The starting design is a 65-residue minibinder against the Nephrocystin 3-like N-terminal domain-containing protein from Chloroflexota.

Target: MSSIPISKTKIIPPSRRPQLLKRKRLLDLMYEALDKKLTLLSAQAGYGKTSLLIDLMNDDNEWKNCWLALDELDSEPQRFAAYFIASIKQQFPEFGKQSNDVLDHMSSFDKDMERLIVTLINELTESVNEFFVIILDDFHLVEESQPIINFVNRFIQLMPENCHLIISSRKIY

Starting design: MDQIIISVDRDNNVKIVSIPDPISEETLKKVLEFVSRLVKPKKLTVKNDGSGDDEVKVYSVKRKK

A model of the two together, with the target as the first chain:
């Protein structure tokens, strides 16, 4: 188990509000992107970035959405990795034991990152046999951390074919 | 303001959809720079979608150095 306390409110997907309007055109574009491996969604604050992700997650889909709402404290790499693993474990309770063990015994994030990524990917391959989506909301809050960029870059290189990654940001427009 | 959806396939071909269109050259450079930190893009396609399908534009991706 990770030694870093995990806030459940950061990894439980938000529920759809009853009065929110669906944006069918934008949802159709997001659905088209899911056939690929990575989606980046960018919009300024207040332009419905998070509500579009909520619509996607709650549109009666058959797949699991591993949600992580990032905050500024997540720019610390070990904390980021702990929340990344926890967001997956939230949807797939059998996942995370091996990955957390590696994380808890790391001496240096940069030196041990490859071991962590390979362990994580192998554990995903063994634990998850269905299509699933990982969603990192507000990635702009951690994007200046080079170790986190390296982690995500390597994850994207090795991610299994049944995984899609969505990254949202307020800075890319 | 604008919303930008970027999809990357398993071969690192990048498709950018700008909503509303068009995407400025400055924004395109920022998007490519950010995407390049996460993947090594091979091909960039830009589609403007301001209330309907616009002409798809394809850009060559030049390697740094």

The binder's first strand pairs with a target strand, its I4, I6 and V8 making backbone hydrogen bonds along the target's K37 to S42. Just beyond, binder R10 reaches the target loop around E161. The binder's helix lays F34 and L38 against a largely nonpolar target surface around L40, F139 and V152.

All structures and changes in binding here come from computational prediction, and none was measured in the lab. Every substitution is in the binder, and each trial is built on and compared with the working design, the best so far.

## Trial 1

D2E, I5D and F34L go in together. D2 only grazes the target, I5 rests on target L29 and M30, and F34 touches target L40, F139, E143 and I172. Should these substitutions be made, recognition of the target is predicted to deteriorate sharply. No reliable complex emerges. A charge against the nonpolar target helix is a plausible cause, though I5D is not isolated.

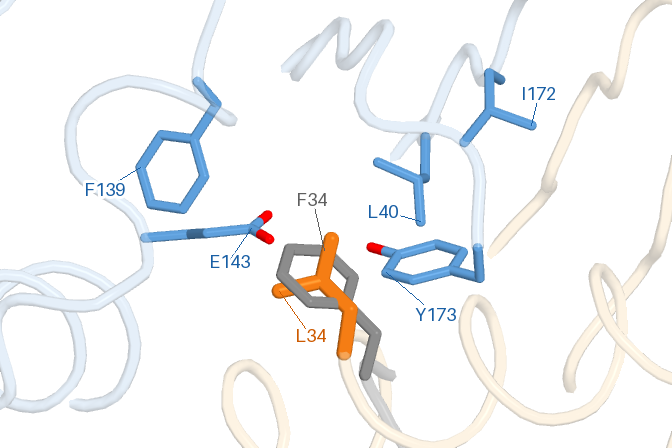
F34L beside target L40, F139, E143 and I172, with the old side chain gray, the new one orange and target residues blue. Throughout, dashed lines are the polar contacts of just the one model drawn; the text follows the consensus of the predictions, so the two can differ.

## Trial 2

Next come I4V, I6R and R10K. I4 and I6 pair with target S42 and L40, while R10 hydrogen-bonds to the backbone of target P160, E161 and C163. Applied to this binder, the set is predicted to be highly detrimental to binding. The binder's placement is again uncertain. Arginine may be hard to bury against target L40, but the other substitutions could contribute.

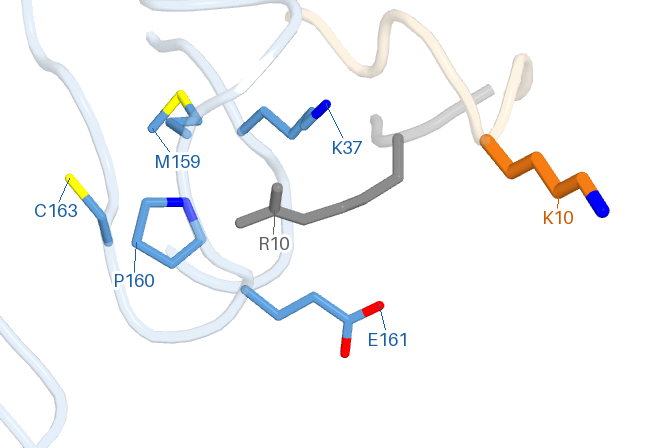
R10K with target K37, P160, E161 and C163.

## Trial 3

Q3M replaces a first-strand glutamine that touches target A43 and hydrogen-bonds to the backbone of target Y47. As a result of Q3M, predicted affinity is gained. Methionine gives up that bond, keeps the A43 contact and reaches target L26 and L41. A flexible nonpolar side chain probably suits this leucine-lined site better than an amide. Q3M enters the working design.

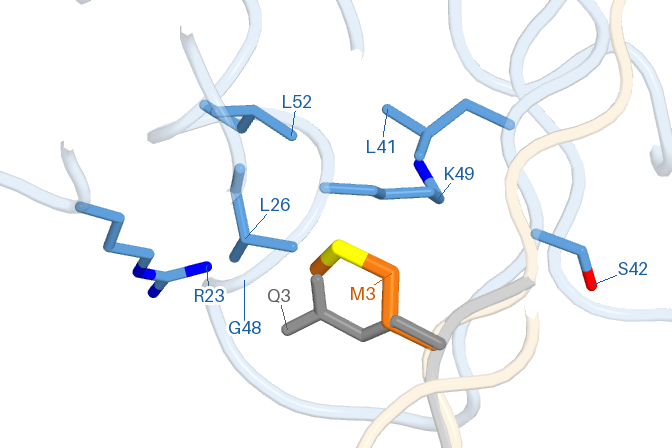
Q3M with target L26, L41, S42 and L52.

## Trial 4

This trial combines V8I, R10K and L38F. V8 lies on target L38, R10 holds the target loop, and the binder's own L38 touches target L40 and V152. Against the target, the variant is predicted to perform on par with the working design. I8 adds target L40 and F38 adds target F139, I156 and I167, but K10 loses the loop hydrogen bonds. Gains and losses may cancel. Nothing is carried forward.

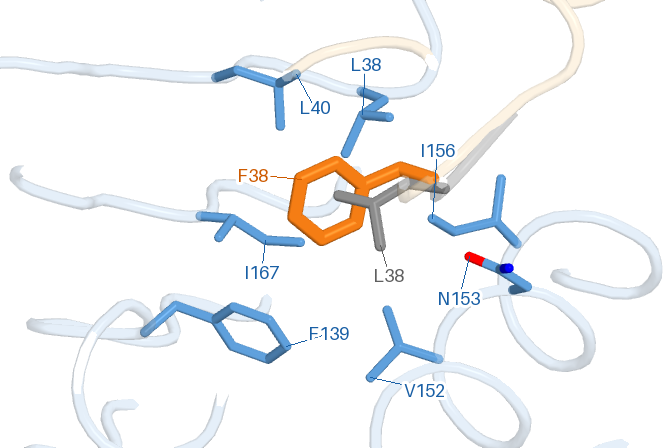
L38F with target L40, F139, V152, I156 and I167.

## Trial 5

S7D changes a first-strand serine that touches target A33 and hydrogen-bonds to target K36. The modeled complex suggests that S7D loosens binding. Aspartate forms a salt bridge with that lysine, while binder I19 and L38 lose contact with target L26 and L40, respectively. The bridge may not repay the cost of stripping water from a carboxylate.

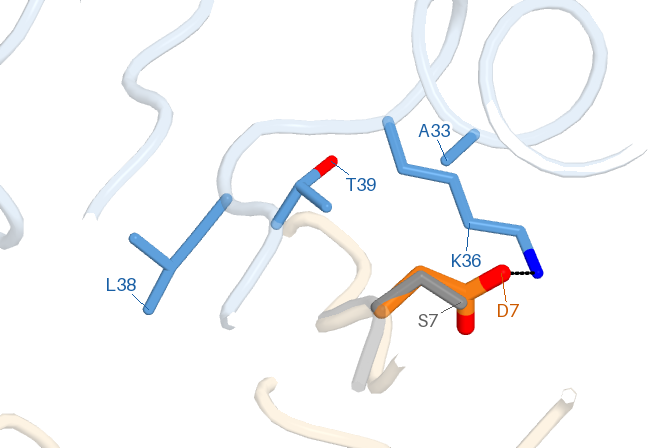
S7D with target A33 and K36.

## Trial 6

The change is G52N, at a loop glycine that just brushes target R25. The predicted hold on the target is neither tighter nor looser. Asparagine finds no lasting partner, so this position probably contributes little. Glycine stays.

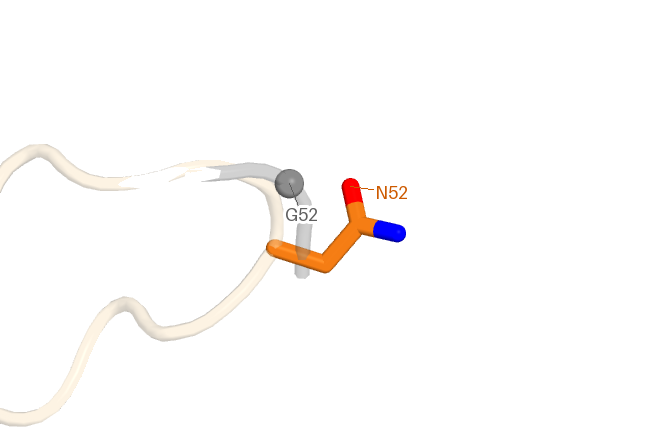
G52N, with the old binder laid onto the new pose and no target residue close enough to draw.

## Trial 7

I4V, R10E and V17A are combined. I4 pairs with target S42, R10 bonds to the target loop, and V17, on the second strand, skims target L29. Should these be made, recognition is expected to deteriorate. V4 and A17 behave much as before, whereas E10 touches only target K37. Glutamate cannot donate hydrogen bonds to backbone carbonyls, making it the likeliest cause.

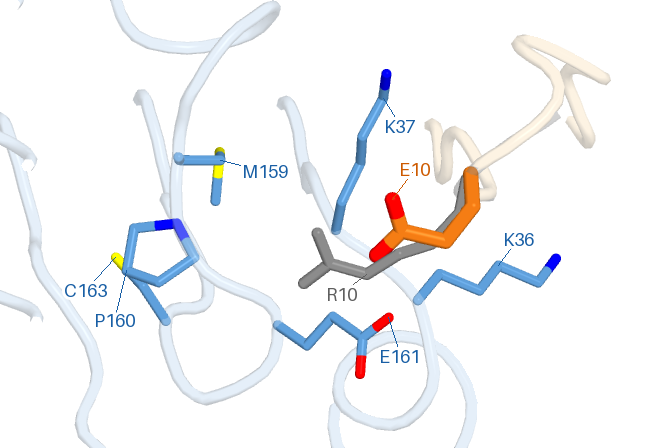
R10E with target K37, P160, E161 and C163.

## Trial 8

R10H alone replaces the arginine that lies against target K37 and E161 and bonds to the loop backbone. Applied to this binder, R10H is predicted to be detrimental to binding. Histidine settles against target K36 and K37, and the loop bonds disappear. Arginine's reach and its hydrogen-bond donors both seem to matter.

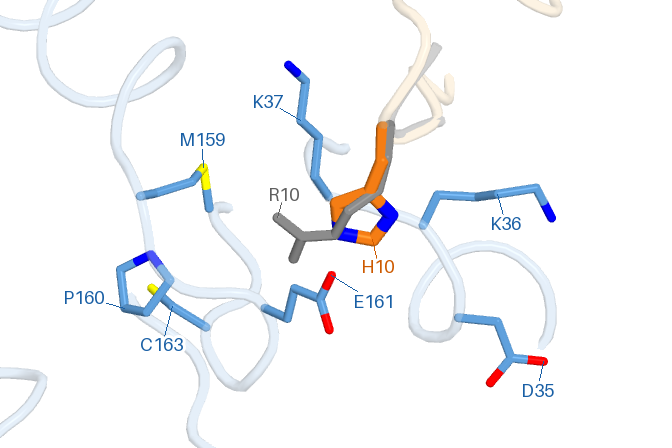
R10H with target K36, K37, P160, E161 and C163.

## Trial 9

I4Y, I5F and I6L alter consecutive strand residues. I4 and I6 pair with target S42 and L40, and I5 touches target L29 and M30. As a result, predicted affinity is neither gained nor lost. The pairing survives and F5 extends to target A33 and T39, while binder S7, R10 and I19 each give up some contact. This stretch appears to tolerate other hydrophobic residues, but the isoleucines stay.

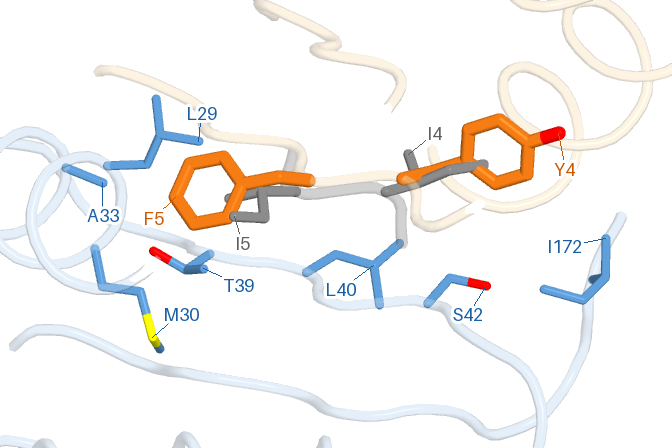
I5F and I4Y with target L29, M30, A33, T39 and S42.

## Trial 10

V8L enlarges the valine that pairs with target K37 and L38 and leans on the latter's side chain. The variant is predicted to perform far worse than the working design. Leucine keeps those contacts, so they do not explain the drop, although neighboring binder S7 loses its bond to target K36. Valine and the isoleucine tolerated in trial 4 both branch at the beta carbon, a strand-favoring shape that may be needed here.

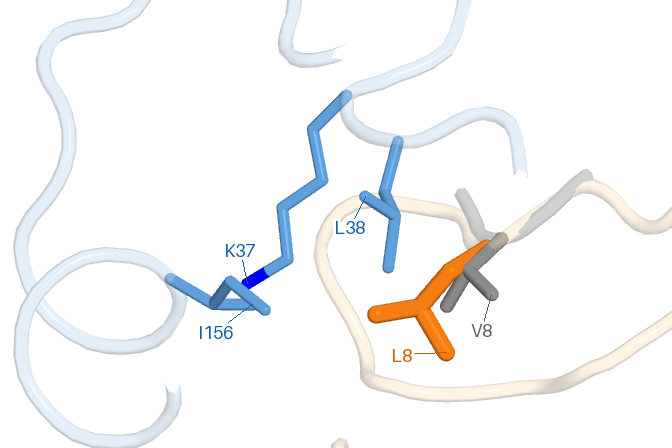
V8L with target K37, L38 and I156.

## Trial 11

M1R changes the first residue, which in the working design touches target Q44. The modeled complex suggests that M1R leaves binding about unchanged. Arginine rests on target Y47 instead. The chain end is probably mobile enough to trade partners freely, and methionine is kept.

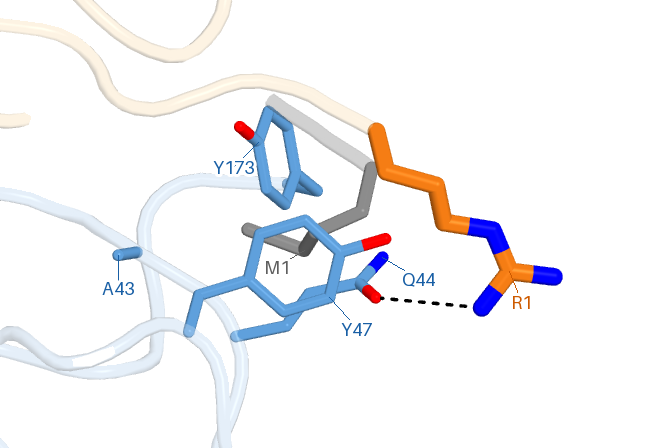
M1R with target A43, Q44, Y47 and Y173.

## Trial 12

The changes are S7A, V8Q and V31I. S7 bonds to target K36, V8 lies on target L38, and V31, in the helix, lightly touches target I172. The predicted hold is much looser. I31 meets I172 more fully and Q8 stays paired, but A7 cannot make serine's hydrogen bond, and binder N12 loses its bond to target K37. Glutamine also lacks a beta branch, which fits trial 10 without proving it responsible.

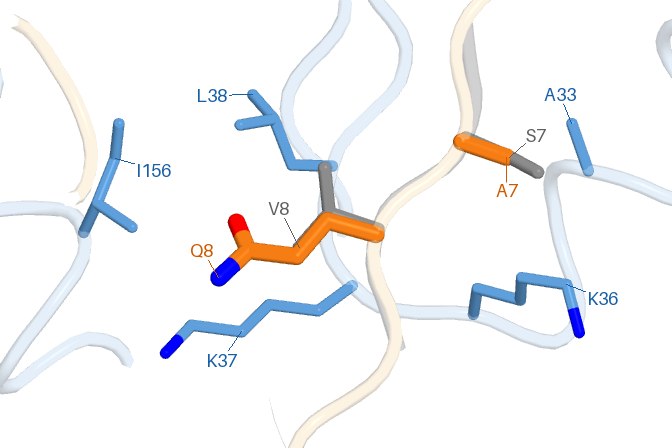
V8Q and S7A with target A33, K36, K37 and L38.

## Trial 13

L38T replaces the helix leucine that sits on target L40 and V152 and makes a backbone hydrogen bond to target N153. Should L38T be made, recognition is predicted to deteriorate greatly. Threonine hardly reaches the surface, and binder F34 and R37 lose contact with target F139 and I149, respectively. A small polar side chain probably leaves this hydrophobic site underfilled.

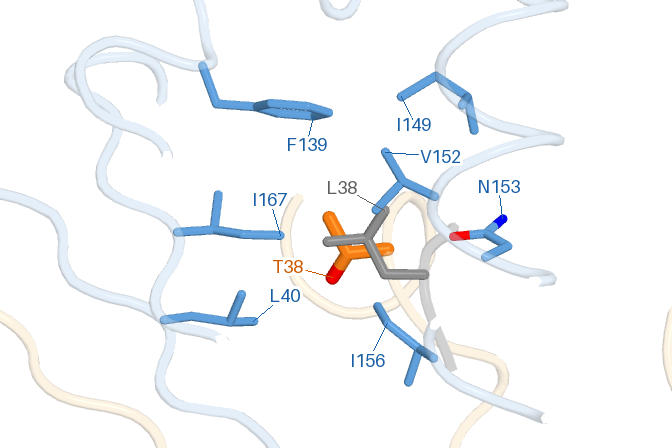
L38T with target L40, F139, V152, N153 and I156.

## Trial 14

D9V changes the first strand's last residue, which rests against target K36. Applied to this binder, D9V is predicted to be strongly detrimental to binding. Valine still touches the lysine, but binder S7 loses its contacts with target A33 and its bond to K36. Aspartate may complement the nearby positive charge or shape the following turn; the contacts leave this open.

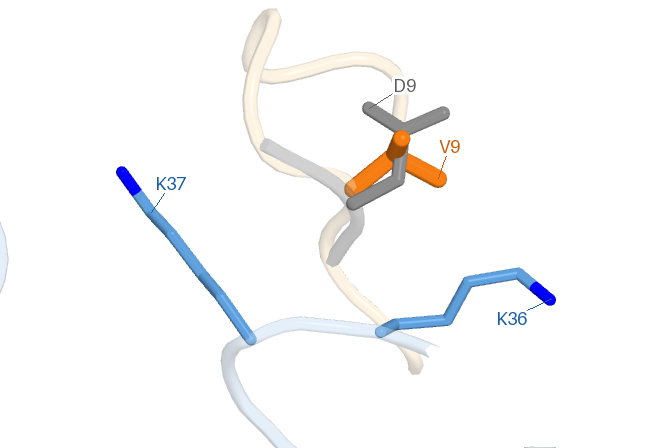
D9V with target K36 and K37.

## Trial 15

V39L lengthens a residue just past the helix that touches target I156. As a result, predicted affinity is lost. Leucine keeps that contact and adds a backbone hydrogen bond to target N153, but binder I5 leaves target L29 and binder S7 loses its bond to target K36. The extra bulk may displace the strand.

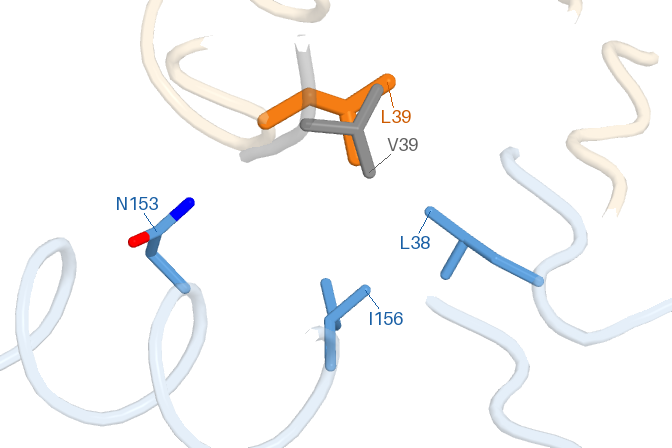
V39L with target L38, N153 and I156.

## Trial 16

D2S, M3E and R10D go in together. D2 makes only glancing contact, M3 lies among target L26, L41 and A43, and R10 bonds to the target loop. The variant is predicted to perform worse than the working design. S2 remains marginal, E3 trades the leucines for a salt bridge with target R23, and D10 loses the loop. Either of the last two could account for the decline.

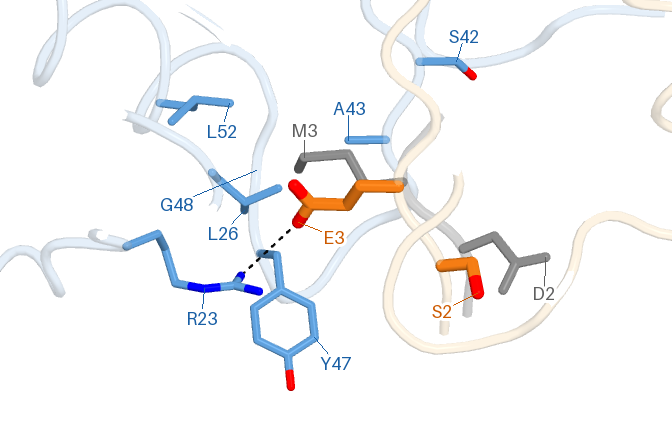
M3E and D2S with target R23, L26, S42, A43 and Y47.

## Trial 17

F34H swaps the helix phenylalanine that touches target L40, F139 and E143. The modeled complex suggests that F34H does not appreciably change binding. Histidine gives up the packing but hydrogen-bonds to target E143. Polar and nonpolar contacts seem able to compensate for each other here. The working design is unchanged.

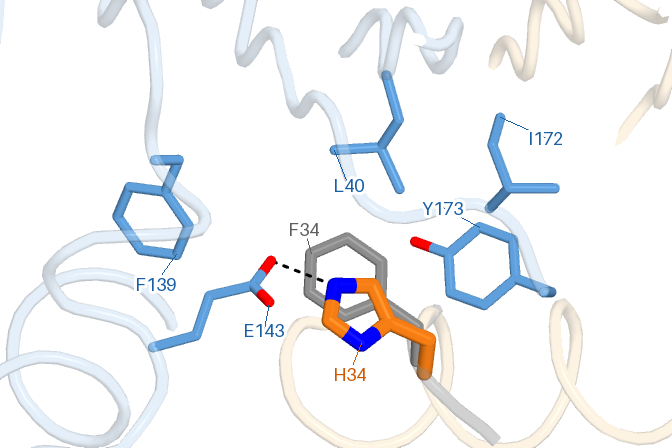
F34H with target L40, F139, E143 and I172.

## Trial 18

The changes are I4L, R10L and L38T, at residues that respectively pair with target S42, bond to the target loop and sit on target L40 and V152. The predicted hold is much looser, with no dependable arrangement of the chains. L38T was costly alone, and leucine cannot supply arginine's hydrogen bonds, so the losses probably compound.

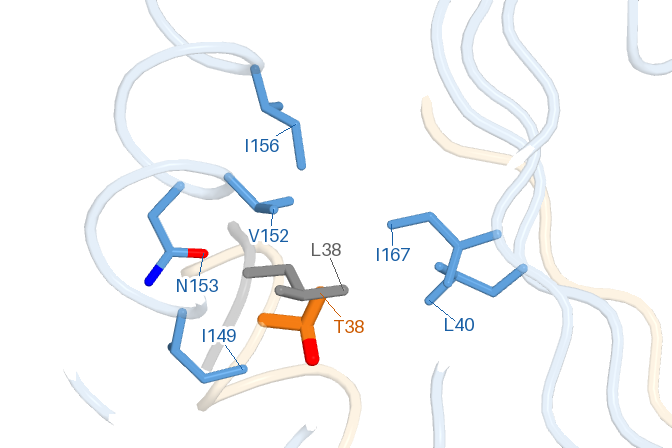
L38T with target L40, I149, V152 and I156.

## Trial 19

F34Y, L38F and D49E are combined. F34 touches target L40, F139 and E143, binder L38 sits on target L40 and V152, and D49, on the third strand, forms a salt bridge with target R25. Should these be made, recognition is predicted to improve.

Y34 hydrogen-bonds to target E143 and S169 while touching target L40, K171 and I172. F38 spreads onto target F139, I149, I156 and I167, and E49 exchanges its salt bridge for contact with target L29. Tyrosine plausibly combines phenylalanine's packing with the polar contact seen for histidine, while F38 fills the hydrophobic site. No substitution is isolated, and all three are carried forward.

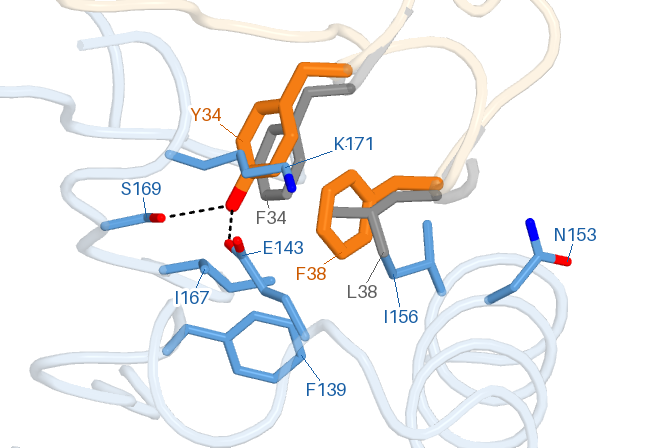
L38F and F34Y with target F139, E143, I156, I167 and S169.

## The resulting design

The best design carries Q3M, F34Y, L38F and D49E. It is predicted to bind far better than the start, with a confidently modeled interface.

Final design: MDMIIISVDRDNNVKIVSIPDPISEETLKKVLEYVSRFVKPKKLTVKNEGSGDDEVKVYSVKRKK

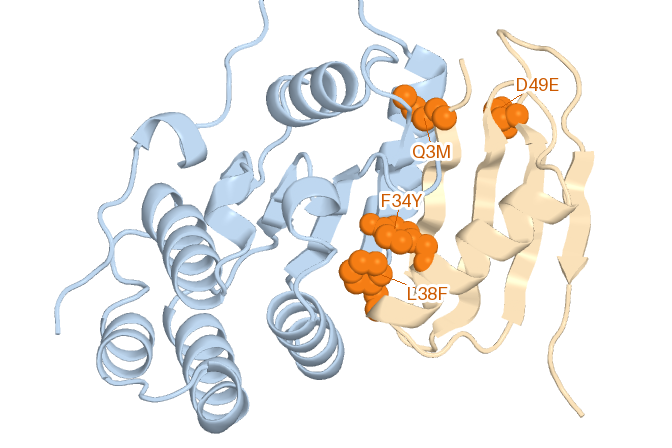
The final complex, with the target pale blue, the binder pale orange and side chains that differ from the start as orange spheres.

## What this target wants

The predictions favor a binder strand paired along target K37 to S42, with hydrophobic residues at binder positions 4 to 6. Position 3 prefers a nonpolar side chain, such as methionine, that reaches target L26 and L41. Beta-branched valine or isoleucine suits position 8, and serine at 7 and aspartate at 9 are best kept beside target K36. At position 10, only arginine among the residues tried bonds to the backbone of target P160, E161 and C163.

On the binder's helix, the predictions favor a large hydrophobic residue at 38, against target L40, F139, V152 and I156, and an aromatic residue at 34, where tyrosine can also bond to target E143 and S169.

They argue against a small polar residue at 38, leucine at 8 or 39 and, less certainly, charges at 3, 5 or 6. Added contacts alone are a poor guide: both variants that introduced a salt bridge are predicted to bind less well.